Shaping a minibinder against CbiX

A phenylalanine sits in a loop of the cobalamin biosynthesis protein CbiX from Rhodocyclales, offering its ring to two helices of a 92-residue minibinder. What should a binder put around that ring, and against the charged and polar residues nearby? Every structure and binding verdict here is a prediction from a modelled interface, not a measurement.

The target, possibly one domain of the protein, reads: MDALILLAHGARDPDWAAPLRRLQEVVGRQTDAEVHLAFLEFMLPTLPVAIDTAVERGASRISVLPVFLAQSGHVKRDLPEILAQAQSRHPQVSLDLYPALGEAPEVIAALAAAALRAHDGA

The starting binder reads: LREAIKKTYREYNSYYITNKFAKRRSKREIKDLEERIEERKERGETEEDKEQDKADKEEIKELKENIKALEELIKETSIILIILIILYILAA

The predicted pose of the binder on its target:
Amino acid sequence: MDALILLAHGARDPDWAAPLRRLQEVVGRQTDAEVHLAFLEFMLPTLPVAIDTAVERGASRISVLPVFLAQSGHVKRDLPEILAQAQSRHPQVSLDLYPALGEAPEVIAALAAAALRAHDGA
Amino acid sequence: LREAIKKTYREYNSYYITNKFAKRRSKREIKDLEERIEERKERGETEEDKEQDKADKEEIKELKENIKALEELIKETSIILIILIILYILAA
Repeated sequence: MDALILLAHGARDPDWAAPLRRLQEVVGRQTDAEVHLAFLEFMLPTLPVAIDTAVERGASRISVLPVFLAQSGHVKRDLPEILAQAQSRHPQVSLDLYPALGEAPEVIAALAAAALRAHDGA
Repeated sequence: LREAIKKTYREYNSYYITNKFAKRRSKREIKDLEERIEERKERGETEEDKEQDKADKEEIKELKENIKALEELIKETSIILIILIILYILAA
């Protein structure tokens, strides 16, 4: 079975995650993969725990997708280390880190369209 | 019961470690921003540089507030981890 982990930065305010939970719901209705959220700070679950949980539920292929518009060099450095440690714990599992969602051209186009809609509706 | 306590401990321990790394990342980001501000000052600032300095200083302020919040979470989580160890022993 496949799992998709939507990775977010996290924030002190739990309401920050509401759009991410909506994204999880929308994606989950369109795939047979299990869709999980994970966070890098403040919020639960953490990325290592989310990976372990997906494996416990029977995932053989796990994709980690950072839901960021931009990420610092420090985050880019830390993620491969976290995935390497998780891969060592689960050597039989295919574990992949994908480019941040904000780098996808279709996401940039959708953001631009939404911005133009808001400007025109003002 | 004991298995539930052990699972909860693993989750909180991951949370503890993750937030300690987040604190370290925030400190490194502050250092990087401070260095960029100083480099702009040394080479002679334009009006655009002054606007960027203002944005960077605001980001530093927010990072410092996050570090303070992370420190409180780390402290609280360490207390929870101790309590979970005691509960595990008592559940024997």

The ring is the target's Phe42. The binder's first helix runs past it, reaching from the target's Thr46 to its His74 and Asp78, while the second covers Phe42 and the target's Arg12. Each step mutates the parent sequence, meaning the best binder so far.

We begin with Arg25, on the first helix, which hydrogen-bonds to the target's Leu40 backbone, lies against His74 and Val75, and pairs with Asp78. Leu70, on the second, rests on Phe42. Is histidine in place of Arg25, with phenylalanine in place of Leu70, an upgrade for binding? No, it's a large predicted downgrade, with no reliable bound arrangement. Histidine is short and mostly neutral, so it probably cannot replace the salt bridge, though either mutation could contribute.

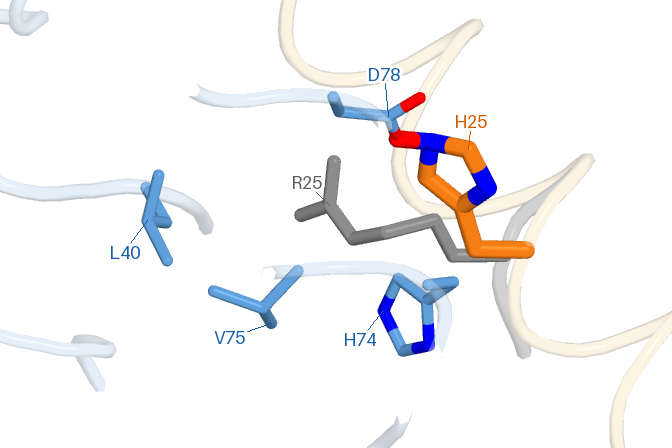
Histidine in place of Arg25 near the target's Leu40, His74, Val75 and Asp78, with the old side chain gray, the new one orange and target residues blue. Dashes in these pictures mark polar contacts in a single prediction; the text goes by what most predictions agree on, which may be fewer bonds.

Glu65, on the second helix, grazes the target's Arg12. True or false: leucine in place of Glu65, with asparagine in place of Leu70 against Phe42, gives looser binding than the parent sequence? True, far looser by prediction, and the binder's placement is uncertain. A polar amide may be a poor cover for the ring.

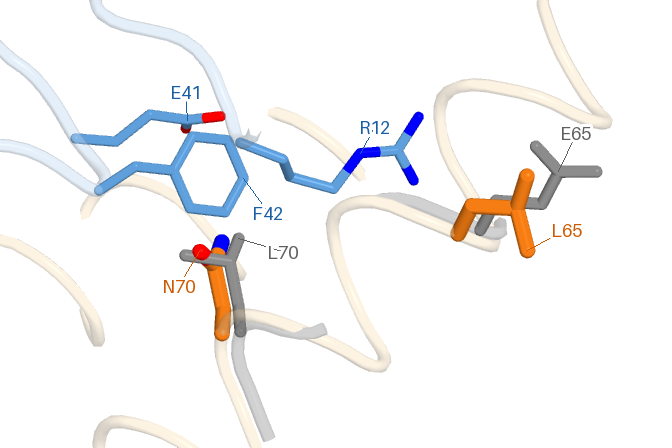
Asparagine in place of Leu70 and leucine in place of Glu65, near the target's Arg12, Glu41 and Phe42.

Glu29, like Arg25, leans on the target's His74. Is binding impaired by lysine in place of both? Yes, the prediction is badly impaired, with no convincing complex. Lysine keeps arginine's charge but lacks its broad hydrogen-bonding tip, which may matter, as may the charge reversal at position 29.

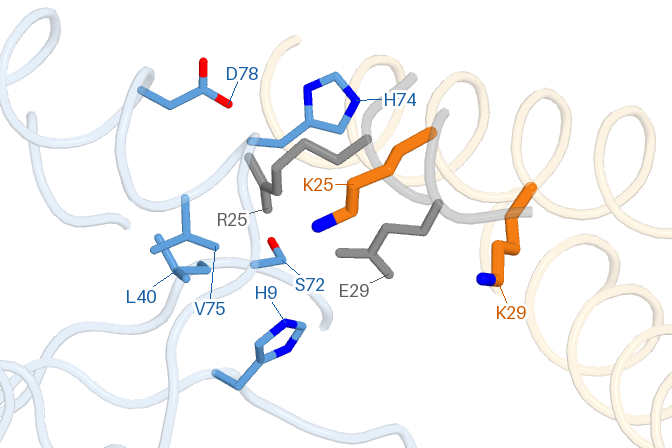
Lysines in place of Arg25 and Glu29, near the target's Ser72, His74, Val75 and Asp78.

Ala69, on the second helix, touches the target's Arg12 and Phe42. Is valine there an upgrade, together with phenylalanine in place of Arg25, the partner of Asp78? No, it's a steep computed downgrade, leaving no trustworthy contacts to inspect. Phenylalanine cannot form a salt bridge, which is one plausible cause.

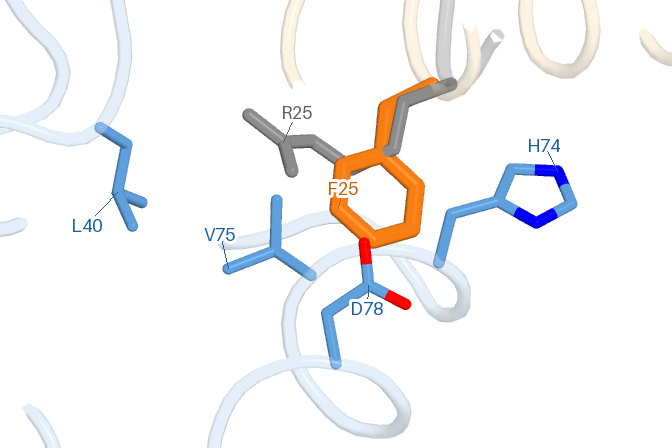
Phenylalanine in place of Arg25, overlaid on the parent's pose beside the target's Leu40, His74, Val75 and Asp78.

Earlier on the first helix, Glu11 brushes the target's Val49, and Thr18 sits against Leu40 and Thr46. True or false: aspartate in place of Glu11, with alanine in place of Thr18, weakens binding? False; predicted binding is tighter, and this becomes the parent sequence. Both new residues touch the target only lightly. The binder's Arg25 loses its backbone hydrogen bond, but its Arg10, Tyr12 and Ser14 gain contacts with the target's Glu56, Leu44 and Thr46, respectively. Perhaps shorter side chains let the helix settle closer.

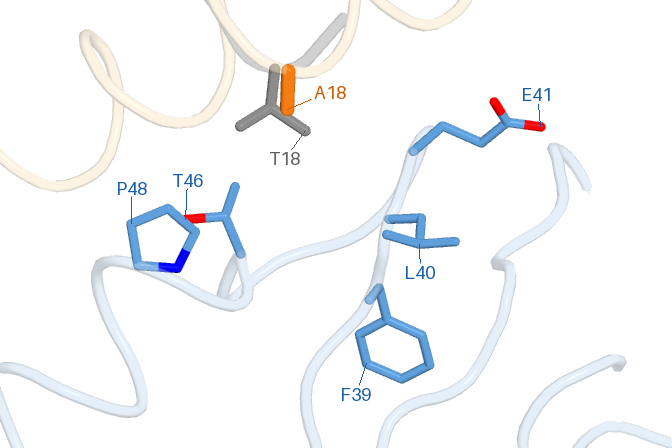
Alanine in place of Thr18, near the target's Leu40 and Thr46.

Asp11 now skims the target's Leu44 and Val49, while Ala69 still meets Arg12 and Phe42. Is binding impaired by valine in place of Asp11 and phenylalanine in place of Ala69? Yes, modelled binding is impaired. Valine rests on Val49 and phenylalanine keeps alanine's partners, but the recent gains at the binder's Arg10 and Tyr12 vanish, and its Arg25 leaves the target's Val75. Added bulk may shift the helices.

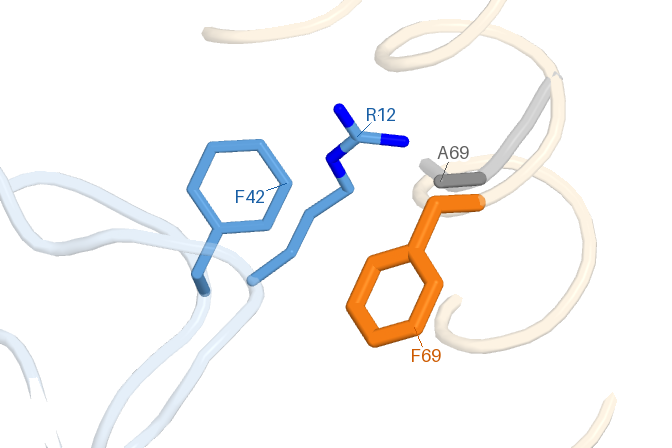
Phenylalanine in place of Ala69, beside the target's Arg12 and Phe42.

Asn66 and Leu73, on the second helix, both contact the target's Phe42. Is tyrosine in place of Asn66, with phenylalanine in place of Leu73, an upgrade? No, it's a major predicted downgrade, and no dependable docking emerges. The larger rings may crowd the space Phe42 occupies.

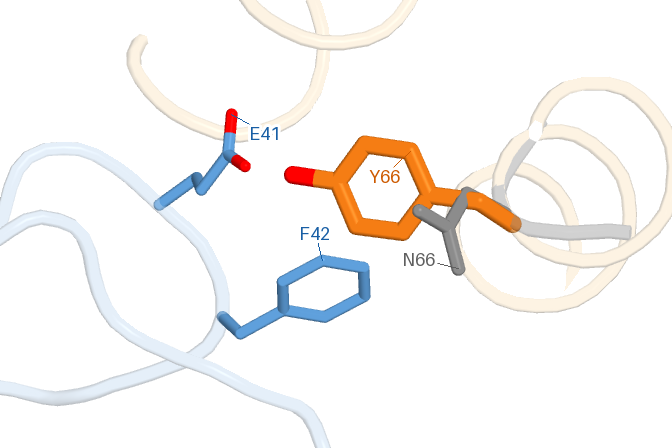
Tyrosine in place of Asn66, overlaid on the parent's pose beside the target's Glu41 and Phe42.

Asp32, on the first helix, hydrogen-bonds to the target's His74. True or false: valine in place of Asp32, with phenylalanine in place of Leu70 on Phe42, loosens binding? False; predicted binding is roughly equal, and the parent sequence stays. Valine makes no lasting contact, while Phe70 touches the target's Glu41 and Phe42. The binder's Arg25 gains a hydrogen bond to His74 but leaves Val75, and its Arg28 leaves His74. Gains and losses may cancel. This also suggests that losing Arg25 is the main trouble in the first step.

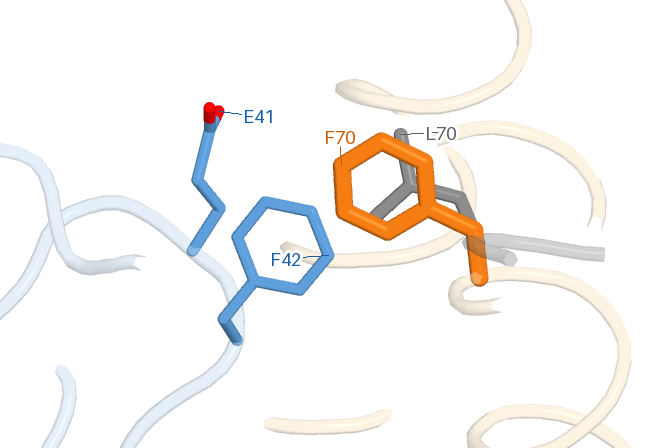
Phenylalanine in place of Leu70, beside the target's Glu41 and Phe42.

Asn19, on the first helix, hydrogen-bonds to the target's Phe42 backbone, and Arg25 now pairs with both Glu41 and Asp78. Is binding impaired by tyrosine in place of Asn19 and histidine in place of Arg25? Yes, severely in the model, which cannot place the binder with confidence. Two polar anchors are probably lost together.

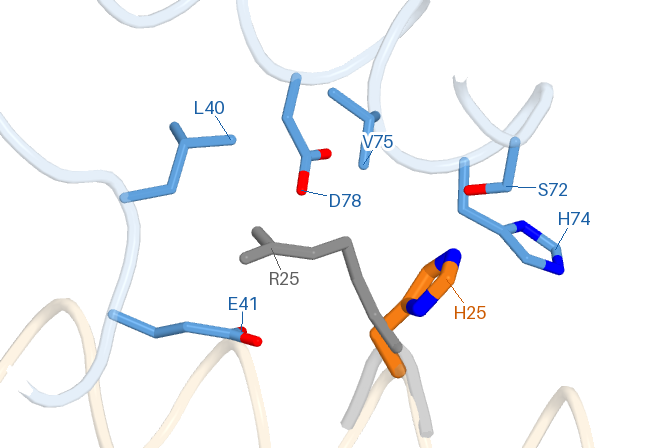
Histidine in place of Arg25, overlaid on the parent's pose near the target's Glu41, His74, Val75 and Asp78.

Now take Asp11, at the edge of the target's Leu44 and Val49, and Leu70, on Phe42. Is glutamate in place of the first, with isoleucine in place of the second, an upgrade? No, it's a large computed downgrade, without a credible complex. Isoleucine branches nearer the backbone and may fit the ring poorly, but the longer acid could share the blame.

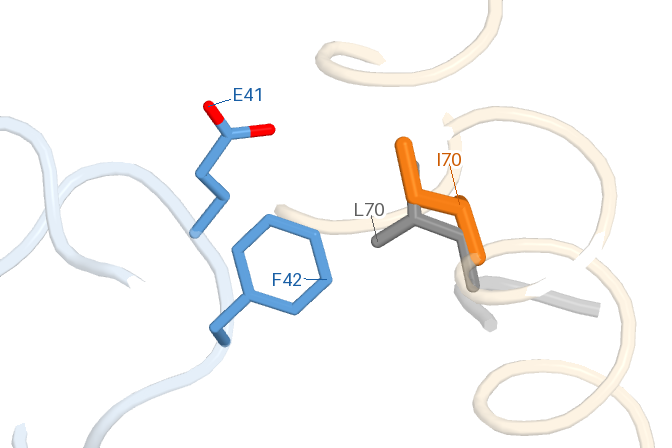
Isoleucine in place of Leu70, beside the target's Glu41 and Phe42.

Ala22, on the first helix, sits against the target's Glu41. True or false: leucine in place of Ala22, with histidine in place of Leu70 on Phe42, weakens binding? True, the variant is expected to bind much less tightly. Both positions keep their partners, yet the binder loses Asn19's backbone hydrogen bond, Arg25's bridge to Glu41 and Ser14's packing against Thr46. Leucine may wedge the helix away, and histidine may be too polar for the ring.

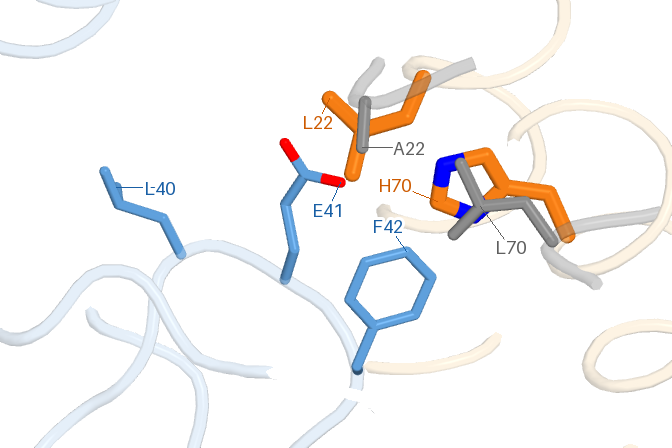
Histidine in place of Leu70 and leucine in place of Ala22, near the target's Leu40, Glu41 and Phe42.

Arg28, on the first helix, lies against the target's His74, close to its positive Arg77. Is binding impaired by tyrosine in place of Arg28, with glycine in place of Ala22 beside Glu41? Not at all; predicted binding is enhanced, and both mutations join the parent sequence. Tyrosine keeps the His74 contact, glycine only grazes Glu41, and the binder's Tyr12 leaves the target's Leu44. Relief of charge repulsion could explain the gain, as could extra room at position 22.

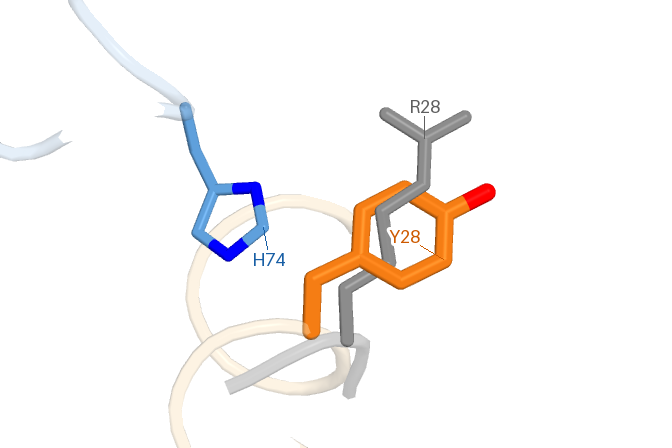
Tyrosine in place of Arg28, beside the target's His74.

Asn66 now hydrogen-bonds to the target's Arg12 and touches Phe42, while Glu72, on the same helix, has no consistent partner. Is aspartate in place of Asn66, with lysine in place of Glu72, an upgrade? Yes, it's a predicted upgrade, and both are carried forward. Asp66 stays on Phe42 and forms a salt bridge with Arg12, as the binder's Glu65 loses its own. Adding charge while keeping shape is the likely benefit, although Lys72, still without a steady contact, could act indirectly.

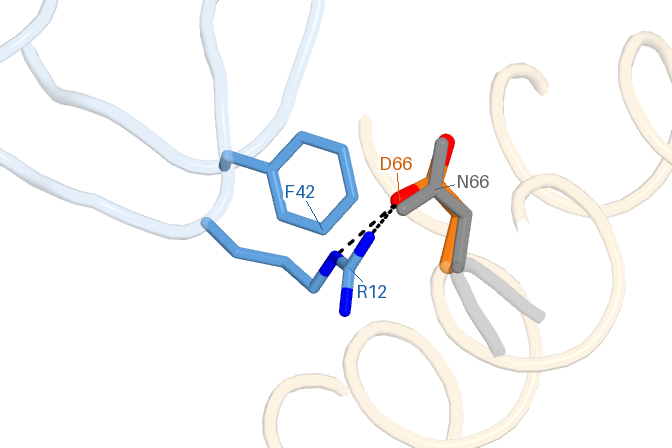
Aspartate in place of Asn66, beside the target's Arg12 and Phe42.

Asn19 holds the backbone of the target's Phe42, and Leu73 rests against that same residue. True or false: leucine in place of Asn19, with alanine in place of Leu73, loosens binding? True, predicted binding falls sharply, and the bound arrangement is unresolved. Leucine's side chain cannot hydrogen-bond and alanine has little reach, so both holds on Phe42 probably suffer.

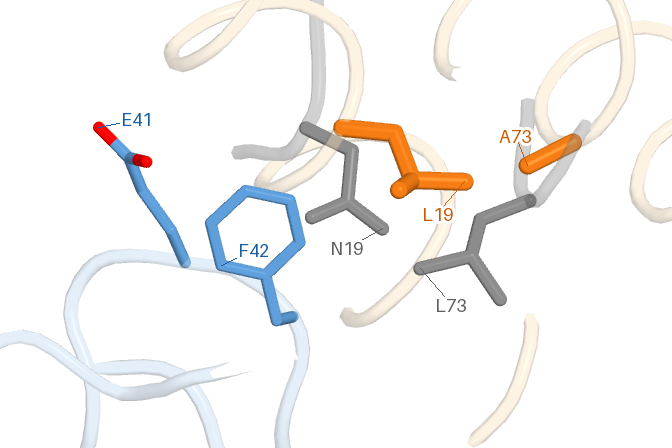
Leucine in place of Asn19 and alanine in place of Leu73, near the target's Glu41 and Phe42.

Ser14 nestles against the target's Thr46 and hydrogen-bonds to it, while Tyr28 lies on His74. Is binding impaired by aspartate in place of Ser14 and arginine in place of Tyr28? Yes, heavily, by computation. Asp14 trades Thr46 for Val49 and approaches the target's Asp52, which probably repels it. Arg28 touches His74 and pairs with Asp78, but the binder's Arg24 loses its bridge to that acid, so little may be gained there.

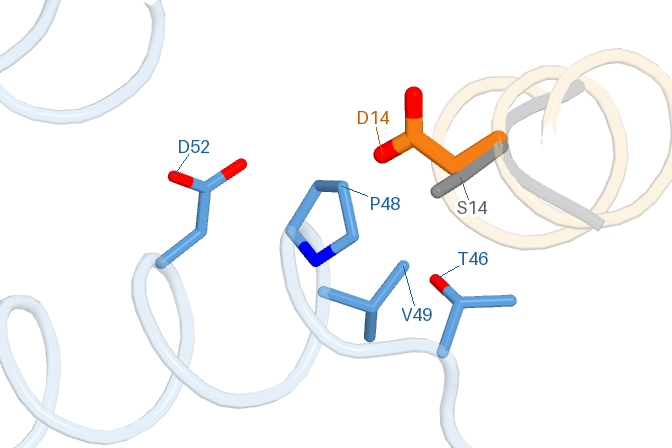
Aspartate in place of Ser14, near the target's Thr46, Val49 and Asp52.

Tyr15, on the first helix, spreads across the target's Phe42, Met43, Leu44 and Thr46 and hydrogen-bonds to the Phe42 backbone. Glu62, on the second, pairs with Arg12. Is isoleucine in place of both an upgrade? No, it's a modelled downgrade. Ile15 keeps those neighbours without the hydrogen bond, and Ile62 scarcely reaches Arg12. The binder's Arg10 picks up the target's Val49, while its Ala18 leaves Thr46. Greasy contact apparently cannot make up for the lost polar bonds.

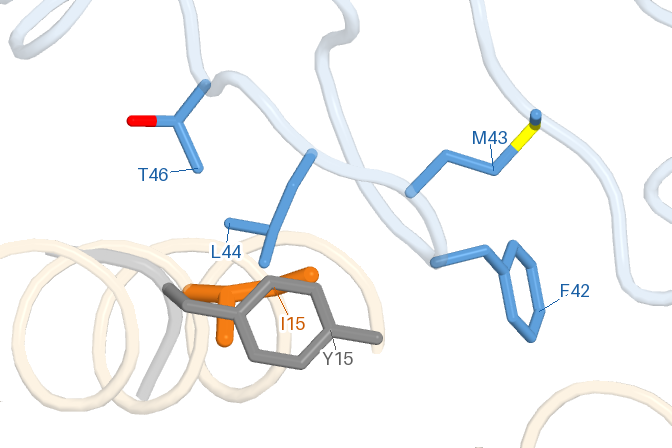
Isoleucine in place of Tyr15, near the target's Phe42, Met43, Leu44 and Thr46.

Asp11 by now rests on the target's Val49, and Lys23, on the same helix, brushes Glu41. True or false: glutamate in place of Asp11, with tyrosine in place of Lys23, weakens binding? True, predicted binding is weaker. The local contacts persist and do not explain it, though the binder's Arg24 loses its bridge to the target's Asp78, which may contribute.

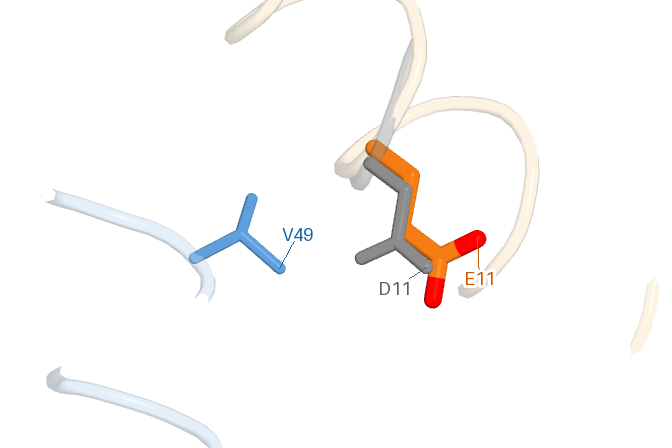
Glutamate in place of Asp11, beside the target's Val49.

Ala18 sits against the target's Thr46, and Leu70 against Phe42. Is binding impaired by isoleucine in place of Ala18 and methionine in place of Leu70? Yes, greatly in the prediction, with no secure placement. Isoleucine may overfill position 18, consistent with the earlier gain when threonine gives way to alanine, though neither step isolates that position.

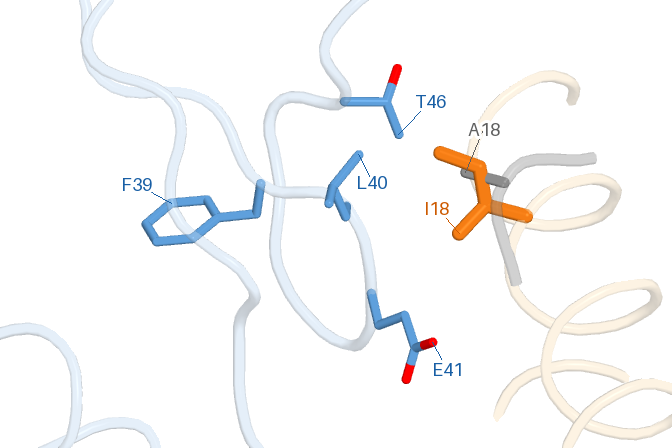
Isoleucine in place of Ala18, near the target's Leu40, Glu41 and Thr46.

The best design therefore carries Asp11, Ala18, Gly22, Tyr28, Asp66 and Lys72. It is predicted to bind far better than the start, with a confidently modelled interface.

Its sequence reads: LREAIKKTYRDYNSYYIANKFGKRRSKYEIKDLEERIEERKERGETEEDKEQDKADKEEIKELKEDIKALEKLIKETSIILIILIILYILAA

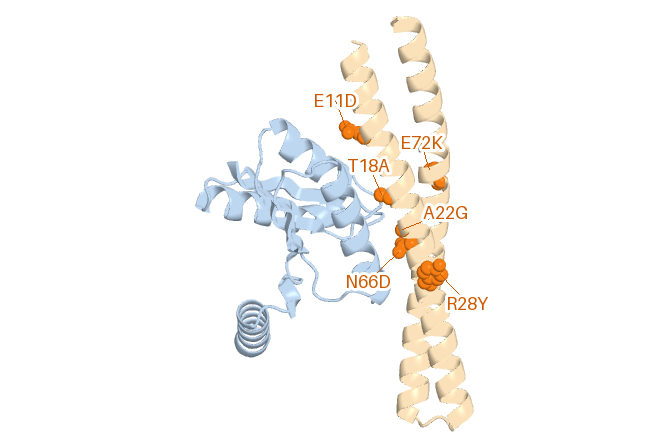
The whole final complex, with the target pale blue, the binder pale orange and side chains that differ from the start as orange spheres.

So what does this target want? The mutations come in pairs, so lessons about single positions remain inferences. Around the target's Phe42, the predictions favor the binder's Tyr15 and Asn19 for backbone hydrogen bonds, and its Leu70 and Leu73 for nonpolar cover, with phenylalanine apparently tolerable at 70. They favor matched charges: binder Arg25 with target Glu41 and Asp78, binder Arg24 with that same Asp78, binder Arg10 with target Glu56, and binder Glu62 and Asp66 with target Arg12.

Along the binder's first helix they favor compact side chains, namely aspartate at 11, serine at 14, alanine at 18 and glycine at 22, plus an uncharged ring at 28 against the target's His74. They disfavor replacing Arg25, adding bulk at 18, 22, 66 or 69, putting polar residues at 70, and bringing like charges near the target's Asp52 or Arg77.